Q: The target is a HigA family addiction module antidote protein from Paenibacillus.

Target sequence: MSLSNQYKAGVAIPPGETIQEVIEDREITVIQLAKGIELHEELTKGLLTGKVRITPDIANRLEQFLEIGHSFWLNLERNYNETLLRLWDQNMAVNGGEGAE

Starting minibinder: MSEFSKIMKDIDEKMEQLQAADDELLLKIMEEQRQEFIERHKGSKLSKSTWKLLLKIFLRMQMSVLNAKSLKQ

Predicted structure:
């Protein structure tokens, strides 16, 4: 029915997708992002893929560099974590956790 | 505070509203937010690309809340 329901994938959407949209629009590379938020490049790549969580410190660095408030990033991170927990619970109910189907 | 930052604050406040909403009202509030967001900011002095970015961020925010809540139905 709604587009939001049609776009619900079987995977959580990390806040890093929003970071990616912002830097692409501003023509900022991942290396420039890493430098601007003062994180190692590998940790910065992890933010973009959701493998590194957005801590309050990282949220503040994102605010300073991108001019997007730290509370927005922390709220997106919370939603992402709740989605991961939901998908984990769904897998436990259907697939018995990590077992092959 | 820049116009971009003011609109981002509006988006963050709307996210908190959705996070606090009852699941049964969520889709209704999301629709009302979309209409209000577009009407409130359509006259903003932003480039087309900046407006499209902000709209993408807003819609992704709504999806993030919907995804977090959807198993709680």
């Amino acid at each position: 029915m709604s587009l939001s329901n049609q776009y619900k994938a079987g995977v959580a959407i990390p806040p890093g997708e929003t970071i990616q949209e912002v830097i692409e629009d501003r023509e900022i590379t991942v290396i420039q992002l890493a430098k601007g938020i003062e994180l190692h490049e590998e940790l910065t790549k992890g933010l973009l893929t959701g493998k590194v969580r957005i801590t309050p410190d990282i949220a503040n660095r994102l605010e300073q560099f991108l001019e997007i408030g730290h509370s927005f990033w922390l709220n997106l991170e919370r939603n992402y974590n709740e989605t991961l927990l939901r998908l984990w619970d769904q897998n436990m109910a259907v697939n018995g956790g990590e077992g092959a189907e | 505070m820049s116009e971009f930052s003011k609109i981002m604050k509006d988006i963050d406040e709307k996210m908190e509203q959705l996070q606090a909403a009852d699941d049964e009202l969520l889709l209704k509030i999301m629709e009302e937010q979309r209409q209000e967001f577009i009407e409130r900011h359509k006259g903003s002095k932003l480039s087309k690309s900046t407006w499209k970015l902000l709209l993408k961020i807003f819609l992704r925010m709504q999806m993030s809340v919907l995804n977090a809540k959807s198993l709680k139905q």

All structures and binding effects discussed here are computed predictions, not laboratory measurements.

Do the binder swaps S to R at position 5 and N to Q at position 67 cost any predicted binding?

A: Yes, predicted binding drops. R5 rests against target E67 without the serine's hydrogen bond to its backbone. Q67 keeps a backbone bond to target R86 and reaches V11 and T83, but binder D12 and Q19 lose bonds to target N75 and N79, respectively. Neither swap can be blamed alone, and both are dropped.

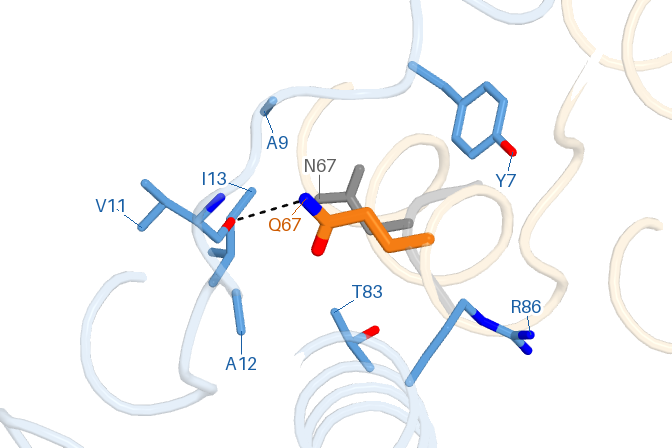
N to Q at position 67 near target V11, T83 and R86, with the old side chain gray, the new one orange and target residues blue. Only one of the repeated predictions is pictured each time, with dashes for its possible hydrogen bonds; the text follows the consensus of the predictions, so the two can differ.

Q: Tell me if M to Q at position 15, with Q to I at position 19, compromises modelled binding.

A: Yes, severely. In the binder's first helix, M15 lies against target F72, N75 and L76, while Q19 hydrogen-bonds to R78 and N79. This candidate has no reliable placement. It plausibly mismatches both spots, bringing an amide to a greasy patch and a hydrocarbon to polar partners.

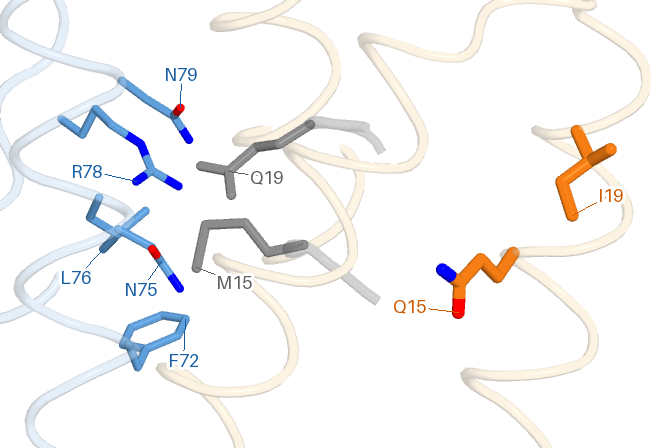
M to Q at position 15 and Q to I at position 19, overlaid on the earlier pose beside target F72, N75, L76, R78 and N79.

Q: How does M to W at position 15 stack up against the best design so far?

A: Far behind in predicted binding, again without a dependable pose. Tryptophan is hydrophobic but bulky and rigid, so the patch around target F72 and L76 may need methionine's slim, flexible shape too.

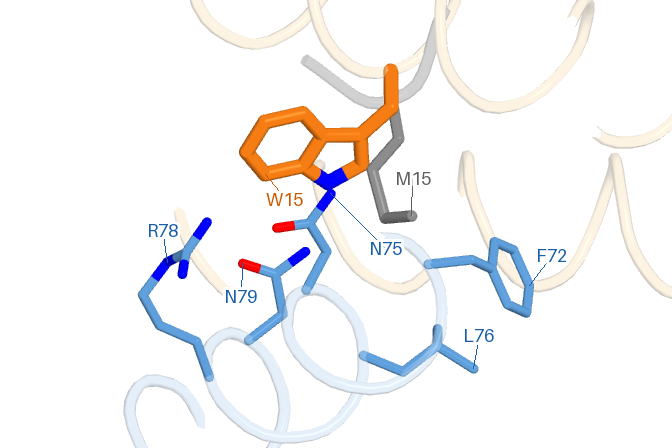
M to W at position 15 near target F72, N75 and L76.

Q: Is the candidate with V to I at position 65 predicted to bind less well?

A: Yes, predicted binding is weaker. Either residue, in the binder's third helix, only grazes target N79. Yet binder D12 loses its hydrogen bonds to target S71 and N75, and Q19 its bond to N79. The local contact doesn't explain those losses.

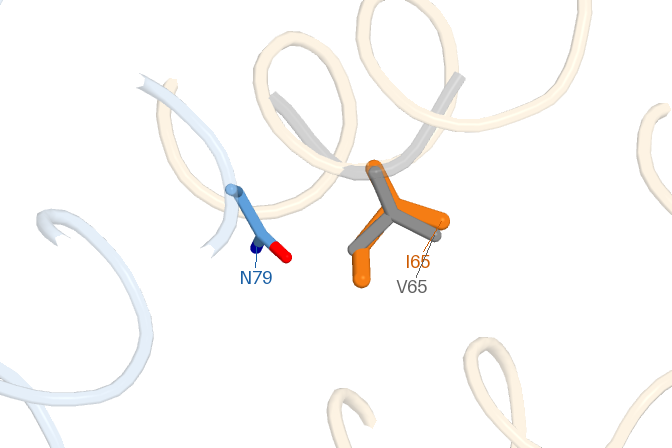
V to I at position 65 beside target N79.

Q: Does M to Q at position 61 cost us anything in predicted binding?

A: Yes, a great deal, and the pose becomes uncertain. Binder M61 only brushes target F72 and L76, but it may complete a water-excluding cluster, or support the binder's own core, where an amide would fit poorly.

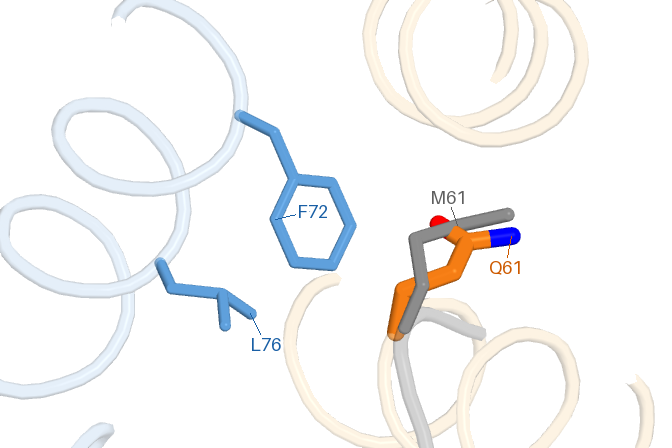
M to Q at position 61 near target F72 and L76.

Q: Tell me if M to A at position 63 compromises modelled binding.

A: It doesn't; modelled binding strengthens, and this becomes the best design so far. Binder M63 lies against target Y7 and I13, whereas alanine just skims I13. Reduced contact doesn't explain a gain, though a small, helix-friendly residue may let the third helix settle more easily.

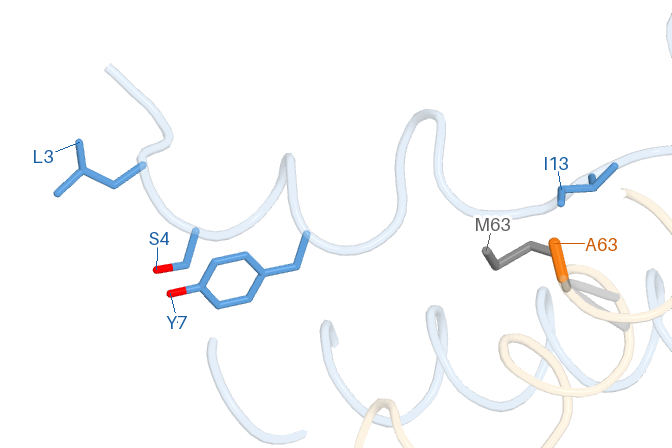
M to A at position 63 near target Y7 and I13.

Q: How does D to E at position 12, with S to G at position 70, compare with that design?

A: It is ahead in predicted binding, and both swaps carry forward. Binder E12 stays against target F72 but gives up the aspartate's hydrogen bonds to S71 and N75. Loop position 70 hardly meets target R86 either way. Binder S5 and T50 gain bonds to target E67 and D25, respectively, while Q19 loses its bond to N79. The interface may be reseating, but neither swap can claim the credit.

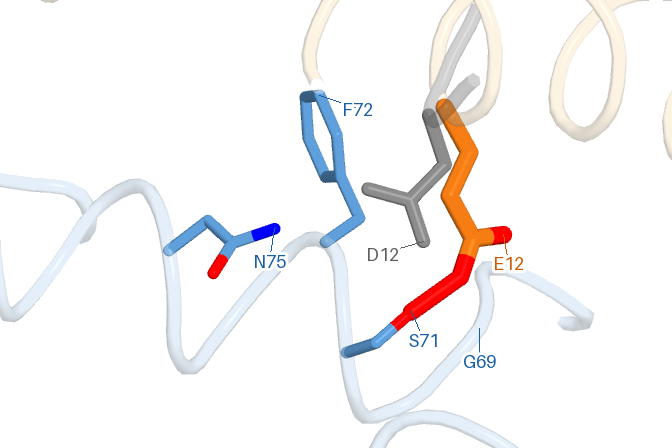
D to E at position 12 near target G69, S71, F72 and N75.

Q: Would the candidate with S to Q at position 64 be expected to bind less well?

A: Yes, it is predicted to bind less well. Binder S64 hydrogen-bonds to target N79. Glutamine instead bonds to the backbone of target I13 and L76, nestling against them and N79. Despite other added contacts, binder M61 slips off target F72. The longer side chain may prop the helix away from its preferred seat.

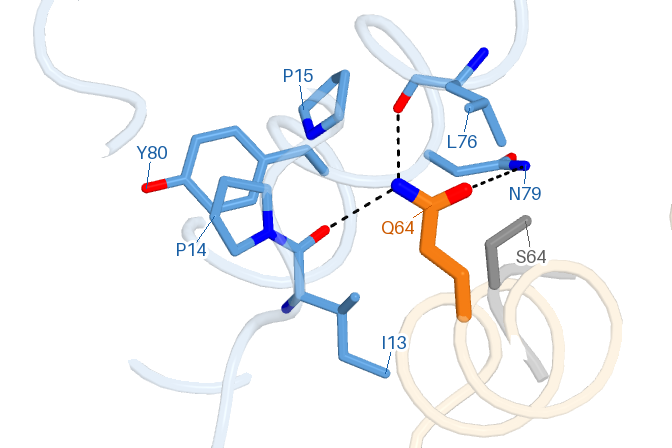
S to Q at position 64 among target I13, L76 and N79.

Q: Does K to R at position 56 carry a predicted cost?

A: No, modelled binding holds. Both residues lie along target E21 and form a salt bridge with it, so either positive group seems adequate. The best design so far keeps lysine.

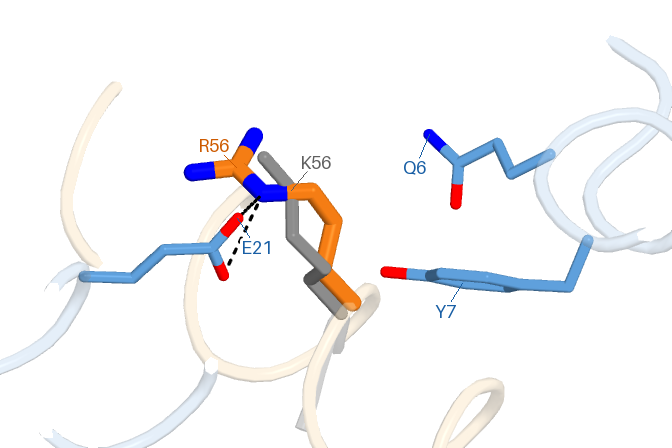
K to R at position 56 near target Y7 and E21.

Q: Tell me if R to K at position 60 compromises predicted binding.

A: No, predicted binding improves, and K60 joins the best design so far. Both residues form salt bridges with target E17 and E21, so the contacts don't explain the gain. Lysine's smaller charged tip may fit these acids more comfortably.

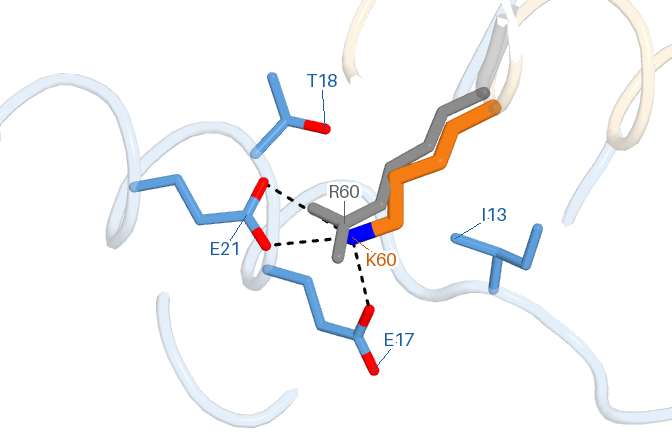
R to K at position 60 near target E17 and E21.

Q: With K60 in place, how does K to R at position 56 stack up?

A: Roughly level in predicted binding. Arginine keeps the bridge to target E21 and adds contact with Y7, while binder K69 loses a backbone bond to target R86. Lysine stays.

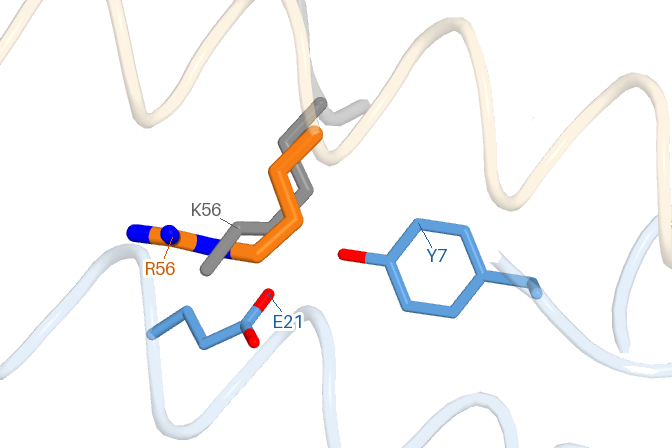
K to R at position 56 beside target Y7 and E21.

Q: Would one anticipate a drop in predicted binding from L to Y at position 53?

A: Yes, predicted binding falls. Binder L53 fits against target E21, V22 and D25. Tyrosine leaves V22 and hydrogen-bonds to target E24. Some contacts appear elsewhere, but binder F4 leaves target I68, I57 leaves F72, and K56 loses its bridge to E21. The ring probably displaces neighbors that a compact leucine leaves undisturbed.

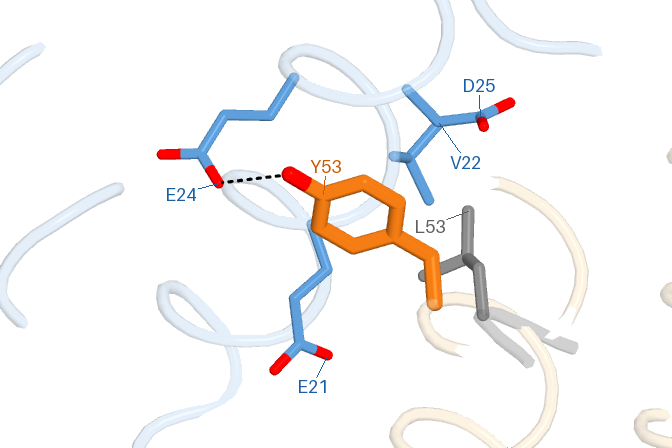
L to Y at position 53 near target E21, V22, E24 and D25.

Q: Does S to A at position 5 cost any modelled binding?

A: No, it holds. In this design either residue has only glancing contact with target E67, and in the candidate binder S2 picks up a hydrogen bond to it. The hydroxyl at position 5 looks dispensable, but the swap isn't kept.

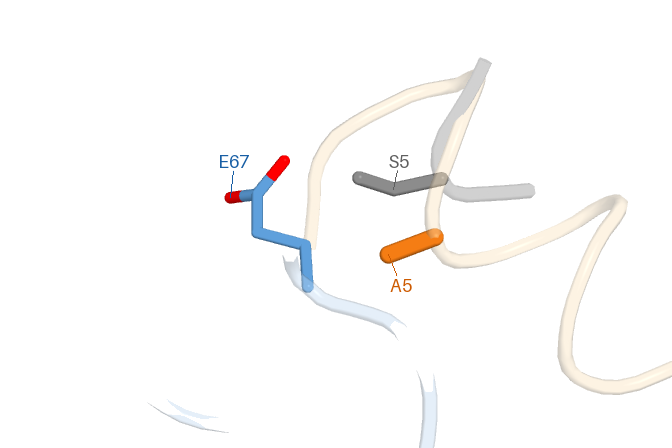
S to A at position 5 beside target E67.

Q: Tell me if E to S at the binder's position 24 compromises computed binding.

A: No, predicted binding is intact. This position in the second helix makes no lasting target contact with either residue, which probably explains the indifference. The glutamate stays.

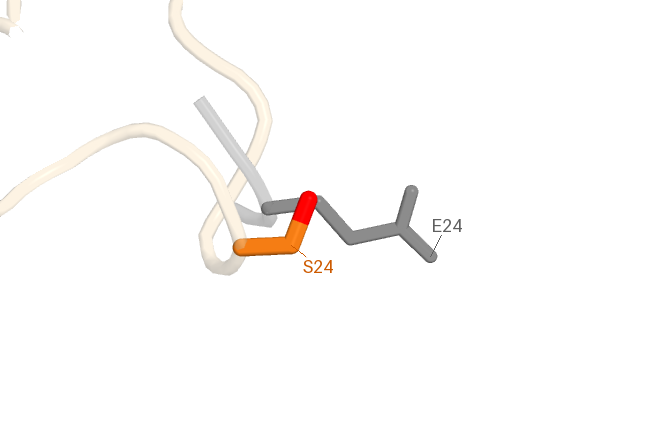
E to S at position 24, with no target residue near enough to draw.

Q: How does K to R at position 56, with S to Q at position 64, stack up?

A: Behind the best design so far in predicted binding. R56 keeps the bridge to target E21 and touches Y7. Q64 trades the bond to target N79 for one to the I13 backbone. Binder E12, M61 and K69 lose their holds on target G69, F72 and R86, respectively. Since R56 alone is neutral and Q64 has already done worse alone, glutamine is the likely cause.

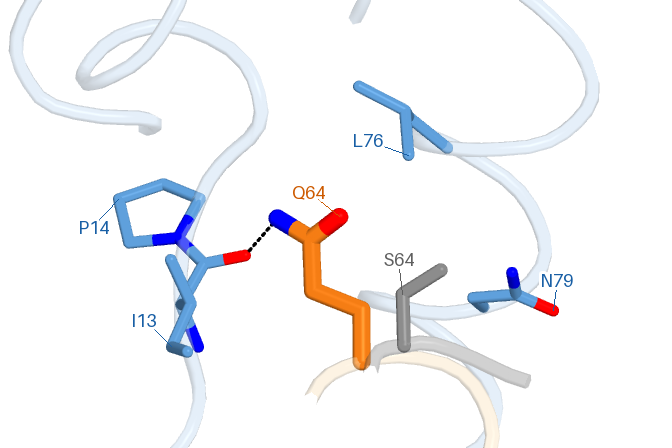
S to Q at position 64 near target I13, L76 and N79.

Q: Would the candidate with I to T at position 57 be expected to bind less well?

A: No, comparable binding is expected. Binder I57 touches target T18 and F72, and threonine keeps only F72. Binder M15 also leaves target L76, and M61 leaves F72. These contacts seem individually less decisive than they look, perhaps because threonine retains a branched shape against the ring. Isoleucine stays.

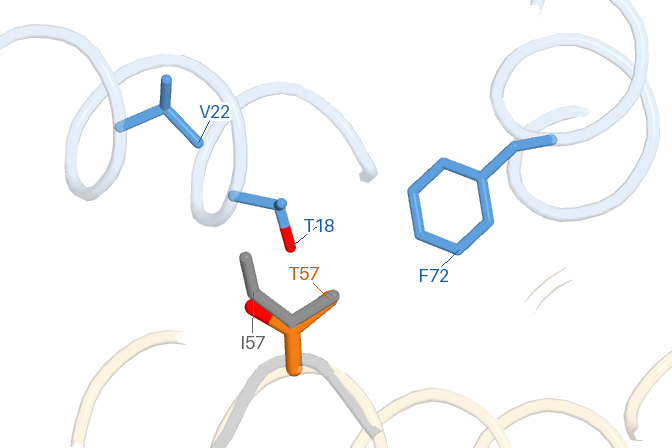
I to T at position 57 near target T18, V22 and F72.

Q: Does I to W at position 11 cost us predicted binding?

A: Yes, heavily. Binder I11 sits firmly against target F72, which tryptophan scarcely reaches. Binder E12 shifts its hydrogen bond from target G69 to S71, T50 loses D25, and the backbone bond from A68 to target R86 gives way to one from N67. The large ring probably can't fit, unsettling the whole interface.

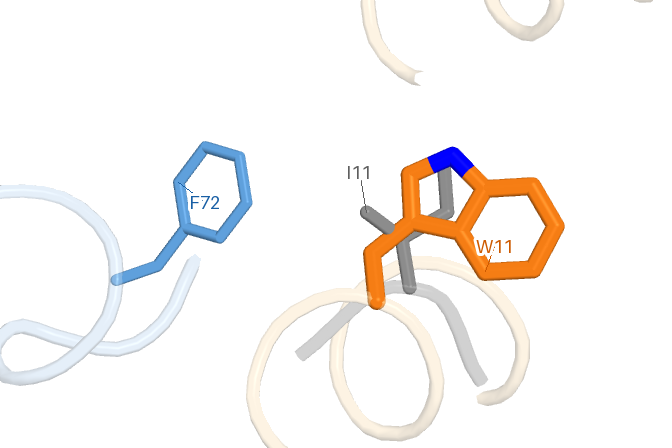
I to W at position 11 beside target F72.

Q: Tell me if E to K at position 16 compromises modelled binding.

A: No, it is about unchanged. Binder E16 only skims target S71, and lysine makes no persistent contact, while binder E31 gains a hydrogen bond to target S2. Charge seems to matter little at this edge, and the swap isn't adopted.

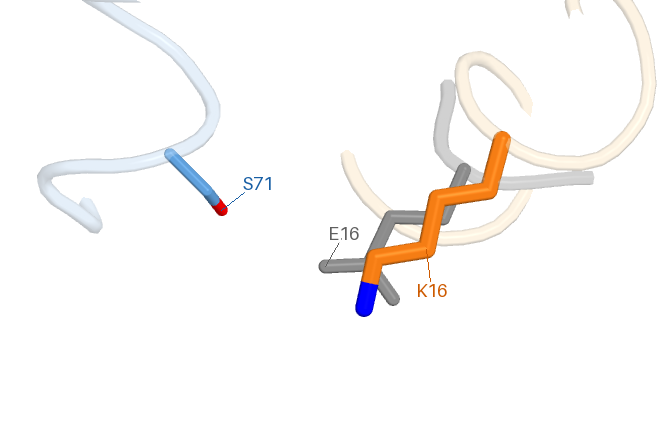
E to K at position 16 near target S71.

Q: Which design comes out best overall?

A: The one carrying D to E at position 12, R to K at position 60, M to A at position 63 and S to G at position 70. It is predicted to bind far better than the start, with a confidently modelled interface.

Final sequence: MSEFSKIMKDIEEKMEQLQAADDELLLKIMEEQRQEFIERHKGSKLSKSTWKLLLKIFLKMQASVLNAKGLKQ

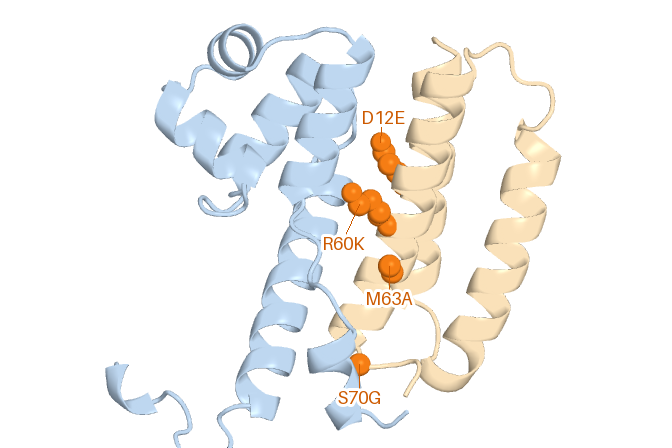
The final complex, with the target pale blue, the binder pale orange and the changed side chains as orange spheres.

Q: What does this target want from a binder?

A: The predictions favor a close hydrophobic fit around target F72, supplied by binder M8, I11, M15, I57 and M61, with F4 and M8 covering target I68. They disfavor tryptophan at 11 or 15 and glutamine at 61, while 57 tolerates threonine.

Along the target's acidic helix, they favor leucine over tyrosine at binder position 53, beside target V22, and positive charges facing E17 and E21: lysine or arginine at 56, and preferably lysine at 60. Binder T50 adds a hydrogen bond to target D25.

Small residues are favored further along the third helix, with alanine at 63, serine at 64 bonding to target N79, and valine over isoleucine at 65. Beyond them, the backbone of binder A68 and K69 holds target R86. E12, which bonds to the backbone of target G69, and G70 are supported only as a pair, while positions 5, 16 and 24 tolerate the single swaps tried. Above all, the predictions argue against adding bulk merely to make more contacts.